# Substitutions in a minibinder against an EfeO-type cupredoxin-like protein

The target was an EfeO-type cupredoxin-like domain-containing protein from Alphaproteobacteria, possibly a single domain of it. The site comprised strands and adjoining loops, with charged and nonpolar side chains. The binder was a 93-residue helical design.

Target sequence: MSRLPRSPVRAIPLLLVAAASASAPARADDMPVIKVEMRDGVIIPTVIEVPANTRFKLEISNTGQTPVEFESTELRREKALAAGSTSAIVFRTLDAGTYQVFDDFHPEAKATLVAK

Starting binder: EPSRPFQEFIEDFLNDDDDDDDDDDDDDAAAARGAAGRRAALRRWFLRRYRRLLRKQEELRRNGEFSEEEQRFLRAYLDMKLRKLARLIAALA

This is the structural model for those sequences.
Amino acid sequence: MSRLPRSPVRAIPLLLVAAASASAPARADDMPVIKVEMRDGVIIPTVIEVPANTRFKLEISNTGQTPVEFESTELRREKALAAGSTSAIVFRTLDAGTYQVFDDFHPEAKATLVAK
Amino acid sequence: EPSRPFQEFIEDFLNDDDDDDDDDDDDDAAAARGAAGRRAALRRWFLRRYRRLLRKQEELRRNGEFSEEEQRFLRAYLDMKLRKLARLIAALA
């Protein structure tokens, strides 16, 4: 009578042990991740460098106590984040150039995204 | 300062519609040639945002789950965004 655990999940590691790390990590590892911190009217860094003409992920974290919004009209991207939230935007490509970034919950907060 | 549950509502409220619209705008903008094409695509994007925010503003008026202070905070934000978009649209006319 071995019925108390609802841990049949541990039997699964036996089935997946060899396959878990050999499978297909190579496809997912090619995309650069650029991190941006926004908190209470501050954007860090104020110059956000991203690669041009390739796919990348922008990972945005609200480390403050108030809501923030990553906004760029030139990129046509908006993302609101609650305090403590992290979100991501995947860009399939981006032409080389400079793009303005704002936080519309903190209108004085500005940054520049530079694709090169 | 808004409470964390209200901030999480704001996040969901403002973000869900963005994902649906971006595909159409991105394809049209990429197909447009030169400055005139980019200007037209940008104006369409602003107009789409403006209409969406009007709908969200009406949705917020009918929502009774949050305090008047919290609703006033988000309403003030929506009003500011609508005014900003109206100016941007007029500048591209």
């Amino acid at each position: 009578m071995s019925r108390l655990p609802r841990s049949p999940v541990r039997a699964i590691p036996l089935l997946l042990v060899a396959a878990a790390s050999a499978s297909a990590p190579a496809r997912a590892d090619d995309m650069p991740v650029i991190k941006v911190e926004m908190r209470d009217g501050v954007i860090i860094p104020t110059v956000i460098e991203v690669p041009a003409n390739t796919r990348f992920k922008l990972e945005i974290s609200n480390t403050g106590q108030t809501p923030v919004e990553f906004e760029s009209t030139e990129l046509r991207r908006e993302k609101a984040l609650a305090a403590g939230s992290t979100s991501a935007i995947v860009f399939r490509t981006l032409d080389a150039g400079t793009y303005q970034v704002f936080d519309d919950f903190h209108p004085e907060a500005k940054a520049t995204l530079v694709a090169k | 300062e808004p409470s964390r549950p209200f901030q999480e509502f704001i996040e969901d409220f403002l973000n869900d519609d963005d994902d649906d619209d971006d595909d159409d705008d991105d394809d049209d903008a990429a197909a447009a040639r030169g400055a005139a094409g980019r200007r037209a695509a940008l104006r369409r994007w602003f107009l789409r945002r403006y209409r969406r925010l009007l709908r969200k503003q009406e949705e917020l008026r009918r929502n009774g789950e949050f305090s008047e202070e919290e609703q006033r905070f988000l309403r003030a934000y929506l009003d500011m965004k609508l005014r900003k978009l109206a100016r941007l649209i007029a500048a591209l006319a």

All structures and outcomes came from computation, and none was measured in an assay. Each mutant was made from, and compared with, the best design so far, called the incumbent. Residues belong to the binder unless assigned to the target.

## Gln7 to Leu, Glu11 to Thr and Asn15 to Trp

These residues hydrogen-bonded to the target backbone: Gln7 at Gln65 and Ala83, Glu11 at Ala82, and Asn15 at Ala80. Put simply, the mutant was predicted to bind far less tightly. No reliable pose emerged. Lost hydrogen bonding may have contributed, but no single substitution could be blamed.

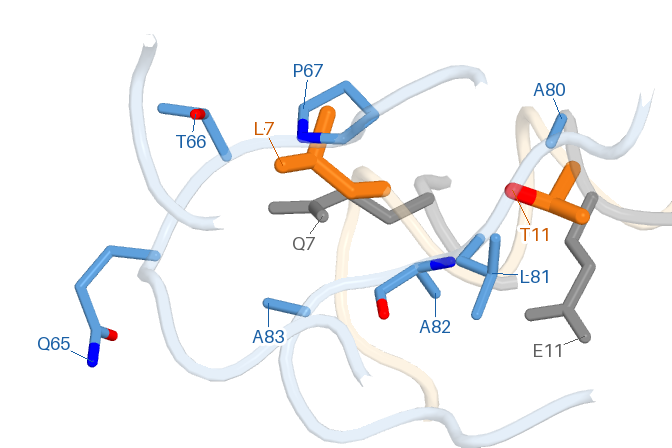
Gln7 to Leu and Glu11 to Thr, overlaid on the earlier pose near target Gln65–Pro67 and Ala80–Ala83, with old side chains gray, new ones orange and target residues blue. Throughout, dashed lines are the polar contacts of just the one model drawn; some don't hold up in repeat predictions, and the text doesn't count them.

## Ile10 to Val

Ile10, in the first helix, rested against target Phe105. With valine there, the incumbent was matched in predicted binding. The smaller side chain only grazed the ring, suggesting that close packing here was dispensable.

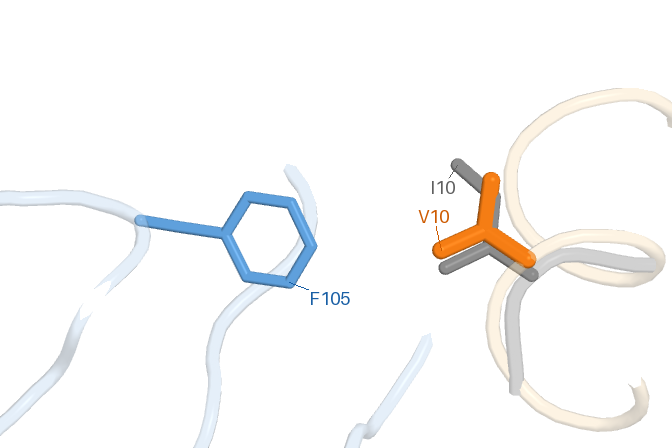
Ile10 to Val beside target Phe105.

## Glu11 to Asn

Glu11 lay against target Ala80 and Leu81 and hydrogen-bonded to Ser85 and the Ala82 backbone. The substitution amounted to a large downgrade in predicted binding. Asn11 lost both bonds, and the binder's N-terminal contacts loosened, perhaps because the shorter side chain could not hold the helix in place.

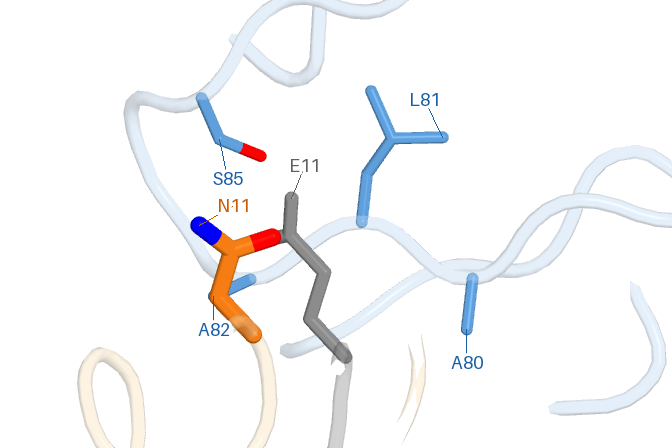
Glu11 to Asn beside target Ala80–Ala82 and Ser85.

## Glu1 to Thr, Gln7 to Leu and Asp26 to Leu

Glu1 touched target Thr66, Gln7 bridged the target's Gln65 and Ala83 backbones, and Asp26 grazed target Arg76. Together, the substitutions shifted predicted binding unfavorably. Thr1 made no lasting contact, while Leu7 and Leu26 met target Pro67 and Arg76, respectively. Leucine's side chain cannot hydrogen-bond, making position 7 a plausible but unisolated cause.

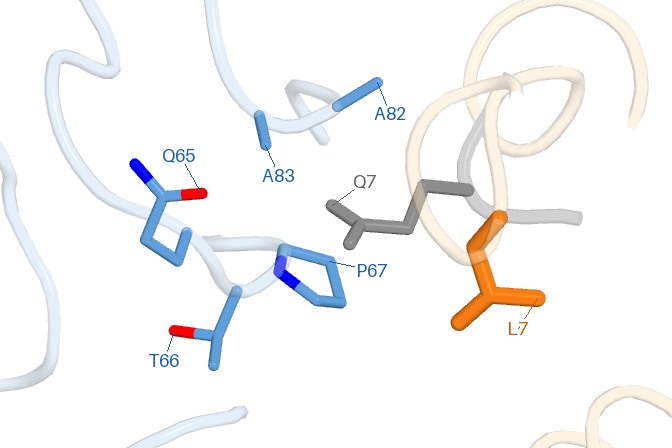
Gln7 to Leu beside target Gln65–Pro67, Ala82 and Ala83.

## Met80 to Lys

Met80, in the fourth helix, leaned on target Asp104. The mutant was predicted to bind about as tightly as before. Lys80 hydrogen-bonded to that residue's backbone, but Lys81 stopped packing against it, possibly offsetting the gain.

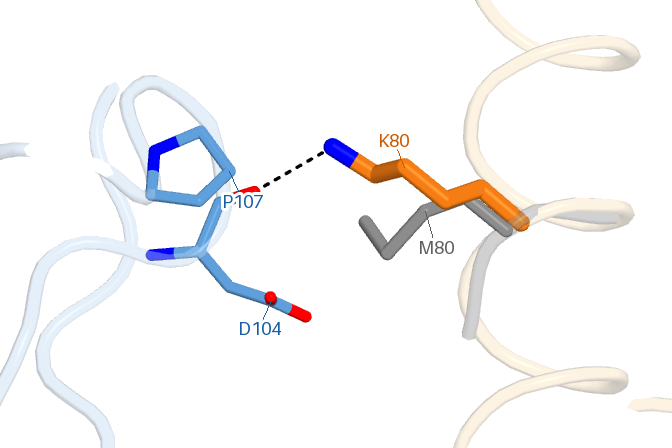
Met80 to Lys beside target Asp104 and Pro107.

## Asp25 to Glu

Asp25, in the second helix, had no persistent target contact. The mutant outperformed the incumbent in predicted binding and replaced it. Glu25 also stayed clear of the target, but Asp28 gained a salt bridge to target Arg76, and Trp45 met target Arg77. Glutamate favors helices more than aspartate does and may have helped position these residues.

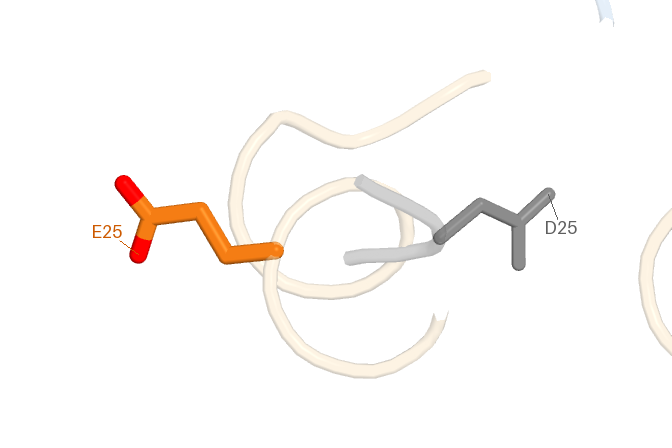
Asp25 to Glu with the two binders overlaid, and no target residue near enough to draw.

## Glu11 to Asn, with Glu25 present

Glu11 touched target Leu81 and retained its bonds to Ala82 and Ser85. Asparagine was a large downgrade in modelled binding. It kept both hydrogen bonds, so their loss could not be a general explanation. Leu81 packing and the salt bridge from Lys84 to target Glu71 disappeared, but the contacts did not clearly explain so large a drop.

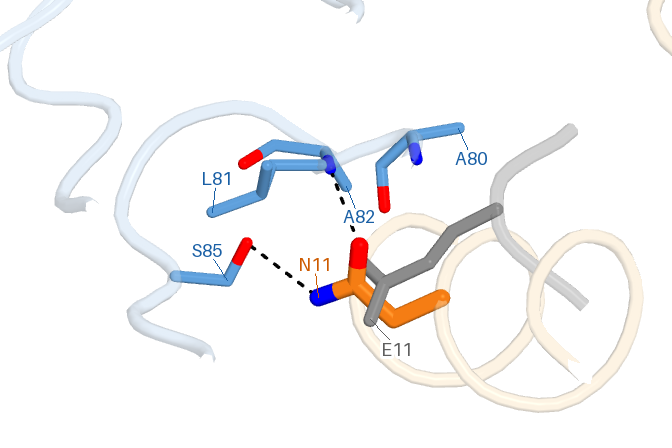
Glu11 to Asn near target Ala80–Ala82 and Ser85.

## Gln7 to Asn

Gln7 bonded to the target's Gln65 and Ala83 backbones and packed against Thr66, Pro67 and Ala82. Placed in the incumbent, asparagine shifted predicted binding sharply downward. Asn7 reached only target Ala82 and Ala83, suggesting that this binder relied on glutamine's extra length to reach the neighboring loop.

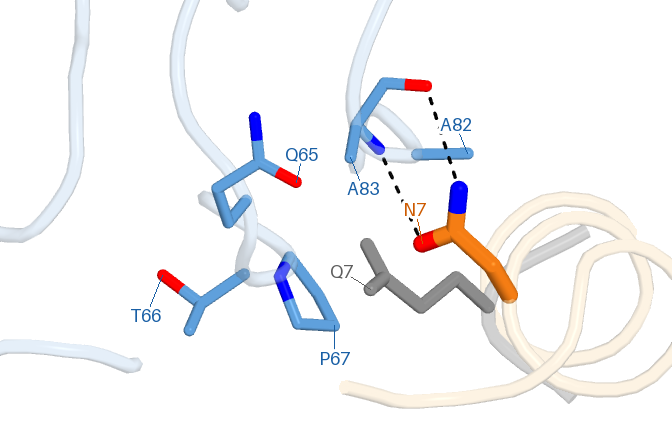
Gln7 to Asn beside target Gln65–Pro67, Ala82 and Ala83.

## Gln7 to Asn, Leu14 to Thr and Asp79 to Thr

Gln7 spanned target Gln65 and Ala83, Leu14 touched target Ala80 and Phe105, and Asp79 had no regular partner. This mutant was predicted to bind more tightly and became the incumbent, carrying all three substitutions forward.

Asn7 touched only target Ala82, and Thr79 remained free. Thr14 lay along target Glu78–Ala80 and hydrogen-bonded to the Ala80 backbone, while Asn15 lost its bond there. Phe6 and Ile10 gained contact with target Pro67, and Phe13 with target Phe105. A small hydroxyl-bearing residue suits exposed strand backbone and may have let the helix reseat, although Thr14 was never tested alone.

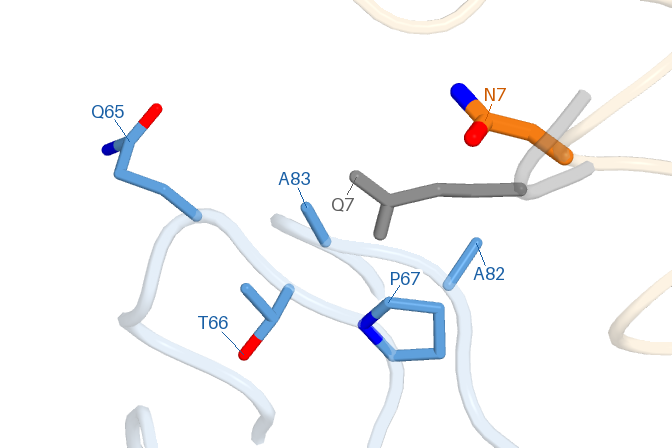
Gln7 to Asn near target Gln65–Pro67, Ala82 and Ala83.

## Ala31 to His, Arg49 to Gln and Lys84 to Arg

Ala31 brushed target Arg76, Arg49 formed salt bridges with target Glu71 and Glu78, and Lys84 paired with target Asp104. The incumbent remained the better predicted binder. His31 had no stable partner, Gln49 merely touched Glu78, and Arg84 kept its salt bridge but lost its packing. Asp28 and Ala41 also released target Arg76. The losses may have added up, but their shares were unresolved.

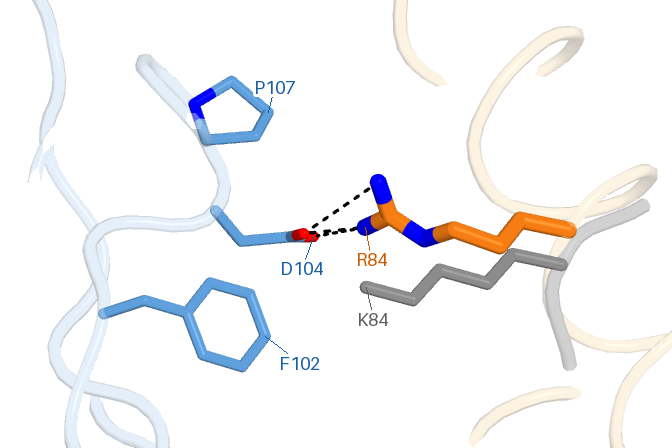
Lys84 to Arg beside target Phe102, Asp104 and Pro107.

## Glu11 to Asn, Asp22 to Glu and Arg49 to Gln

Glu11 engaged target Leu81, Ala82 and Ser85, Asp22 had no consistent contact, and Arg49 paired with target Glu71 and Glu78. The combination was neutral for predicted binding. Glu22 stayed free and Gln49 lacked the salt bridges. Asn11 kept both hydrogen bonds, and Ile10 took up packing on target Leu81, perhaps compensating for the shorter side chain.

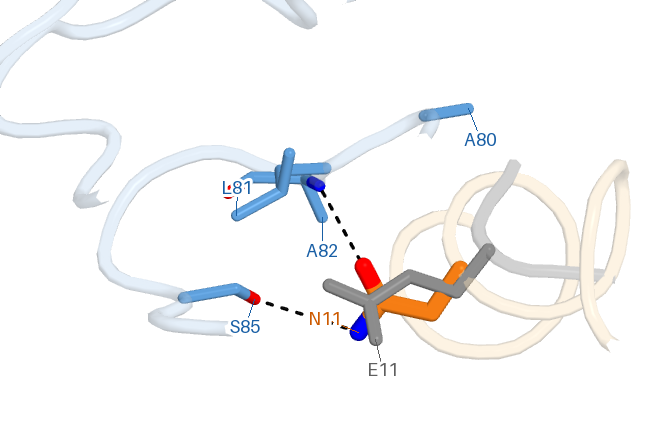
Glu11 to Asn beside target Ala80–Ala82 and Ser85.

## Glu11 to Asn, Ala30 to Thr and Ala31 to His

Glu11 bonded to target Ala82 and Ser85, Ala30 lacked a lasting contact, and Ala31 skimmed target Arg76. The substitutions left predicted binding about where it was. The pose shifted, Asn11 retained its bonds, and neither Thr30 nor His31 engaged the target. Asp28 and Ala41 again released target Arg76, so that loss was not necessarily costly.

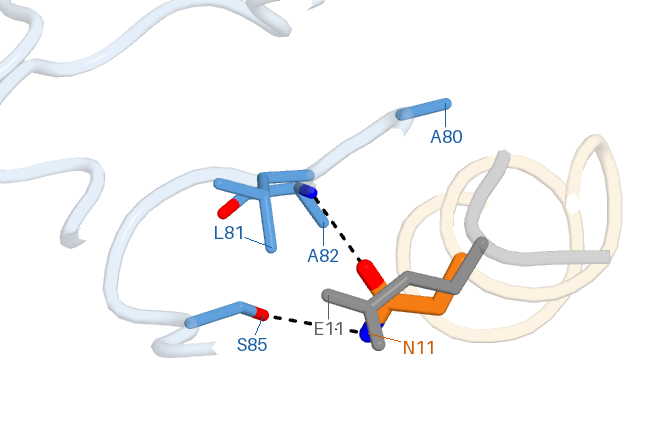
Glu11 to Asn among target Ala80–Ala82 and Ser85.

## Pro2 to Tyr, Asp23 to Glu and Ala30 to Thr

Pro2 only brushed target Gln65, while Asp23 and Ala30 had no steady partners. Predicted binding was about as tight as before. Tyr2 packed against target Thr66 and Pro67, Glu23 formed a salt bridge with target Arg77, and Thr30 stayed free. Contacts lost at target Arg76 and Ala80 may have cancelled these gains.

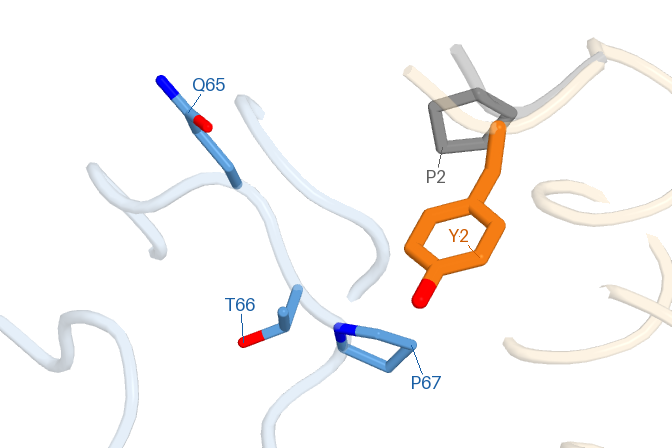
Pro2 to Tyr beside target Gln65–Pro67.

## Glu11 to Asn, with Asn7, Thr14, Glu25 and Thr79 present

Glu11 packed against target Leu81 and Ala82 and bonded to Ala82 and Ser85. The mutant matched the incumbent in predicted binding. Asn11 kept the bonds, while Ile10 reached target Leu81 and Phe13 reached target Ala80. A substitution that had twice been very costly was now tolerated alone, probably because the rearranged helix could supply packing from neighboring positions.

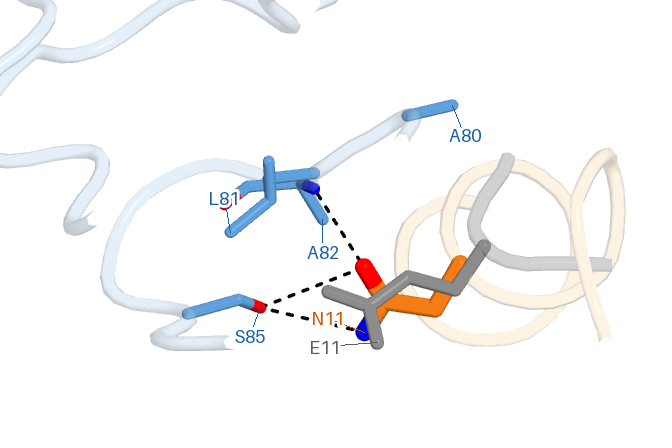
Glu11 to Asn alongside target Ala80–Ala82 and Ser85.

## Asn7 to Ile, Ala41 to Glu and Lys81 to Asp

Asn7 touched target Ala82, Ala41 touched target Arg76, and Lys81 formed salt bridges with target Glu69, Glu71 and Asp104. The combination was a large downgrade in predicted binding, and no dependable pose was obtained. Repulsion between Asp81 and the acidic cluster was a likely cause, though the other substitutions could have contributed.

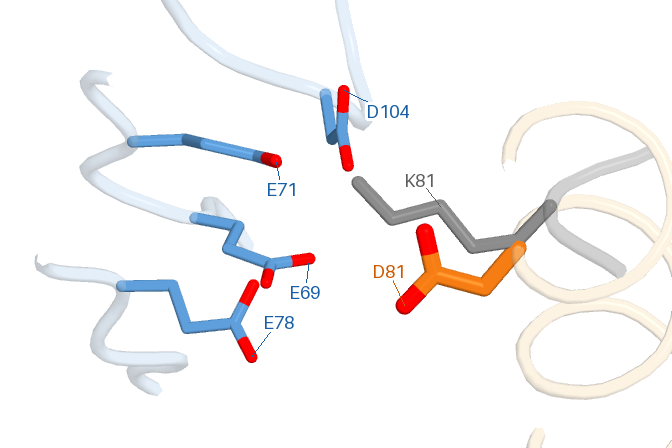
Lys81 to Asp beside target Glu69, Glu71, Glu78 and Asp104.

## Arg49 to Gln

Arg49, in the third helix, paired with target Glu71 and Glu78. Glutamine left predicted binding essentially unchanged. It retained only packing against Glu78, suggesting that these salt bridges added little. The decline in the mutant that also carried His31 and Arg84 therefore probably involved at least one of those two.

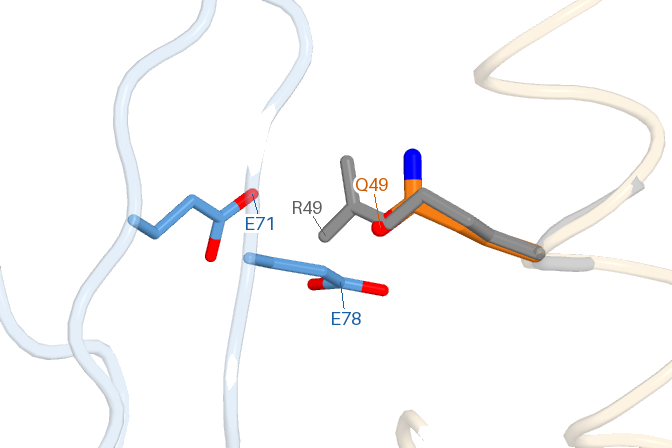
Arg49 to Gln with the two binders overlaid, beside target Glu71 and Glu78.

## Trp45 to Tyr

Trp45 covered target Thr73 and Arg76–Glu78 and bonded to the Arg76 backbone. Put simply, the mutant was predicted to bind about as well. Tyr45 kept only the packing against Arg76 and Arg77, so a smaller aromatic ring apparently sufficed.

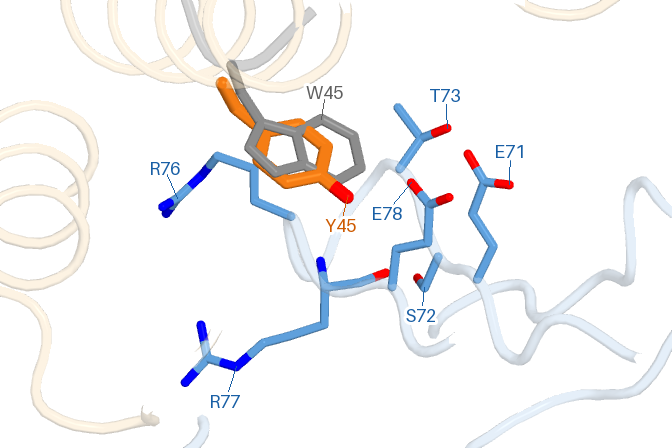
Trp45 to Tyr beside target Glu71–Thr73 and Arg76–Glu78.

## The best design and what the target favored

The best design carried Gln7 to Asn, Leu14 to Thr, Asp25 to Glu and Asp79 to Thr. It was predicted to bind better than the starting design, with a confidently modelled interface.

Its sequence: EPSRPFNEFIEDFTNDDDDDDDDDEDDDAAAARGAAGRRAALRRWFLRRYRRLLRKQEELRRNGEFSEEEQRFLRAYLTMKLRKLARLIAALA

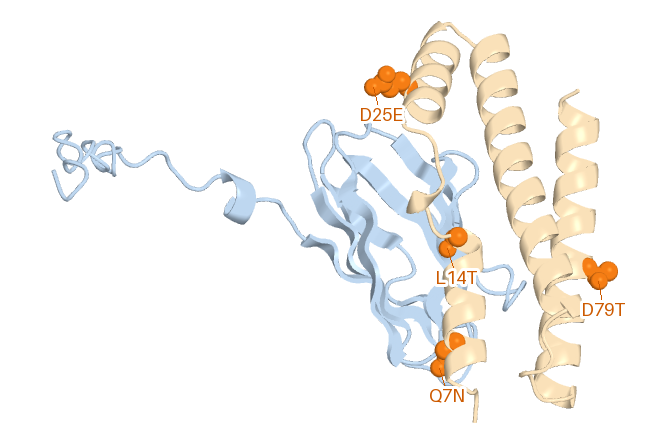
The final complex, with the target pale blue, the binder pale orange and side chains differing from the start as orange spheres.

The predictions favored a first helix offering hydrogen-bonding side chains to the target's Ala80–Ser85 stretch, through Thr14 and either Glu or Asn at position 11. Nonpolar Phe6, Ile10, Phe13 and Phe73 covered target Pro67 and Phe105, though only position 10 was varied. Lys81 and Lys84 complemented the target's acidic Glu69, Glu71 and Asp104 cluster, aided by Tyr77. Either Trp or Tyr at position 45 suited target Arg76 and Arg77, Glu25 helped without direct contact, and position 49 did not need a charge.

The predictions argued against shortening Gln7 or Glu11 unless the accompanying substitutions of the best design were present. Less certainly, since these were tested only in combinations, they disfavored aliphatic side chains at position 7 and an acid at position 81.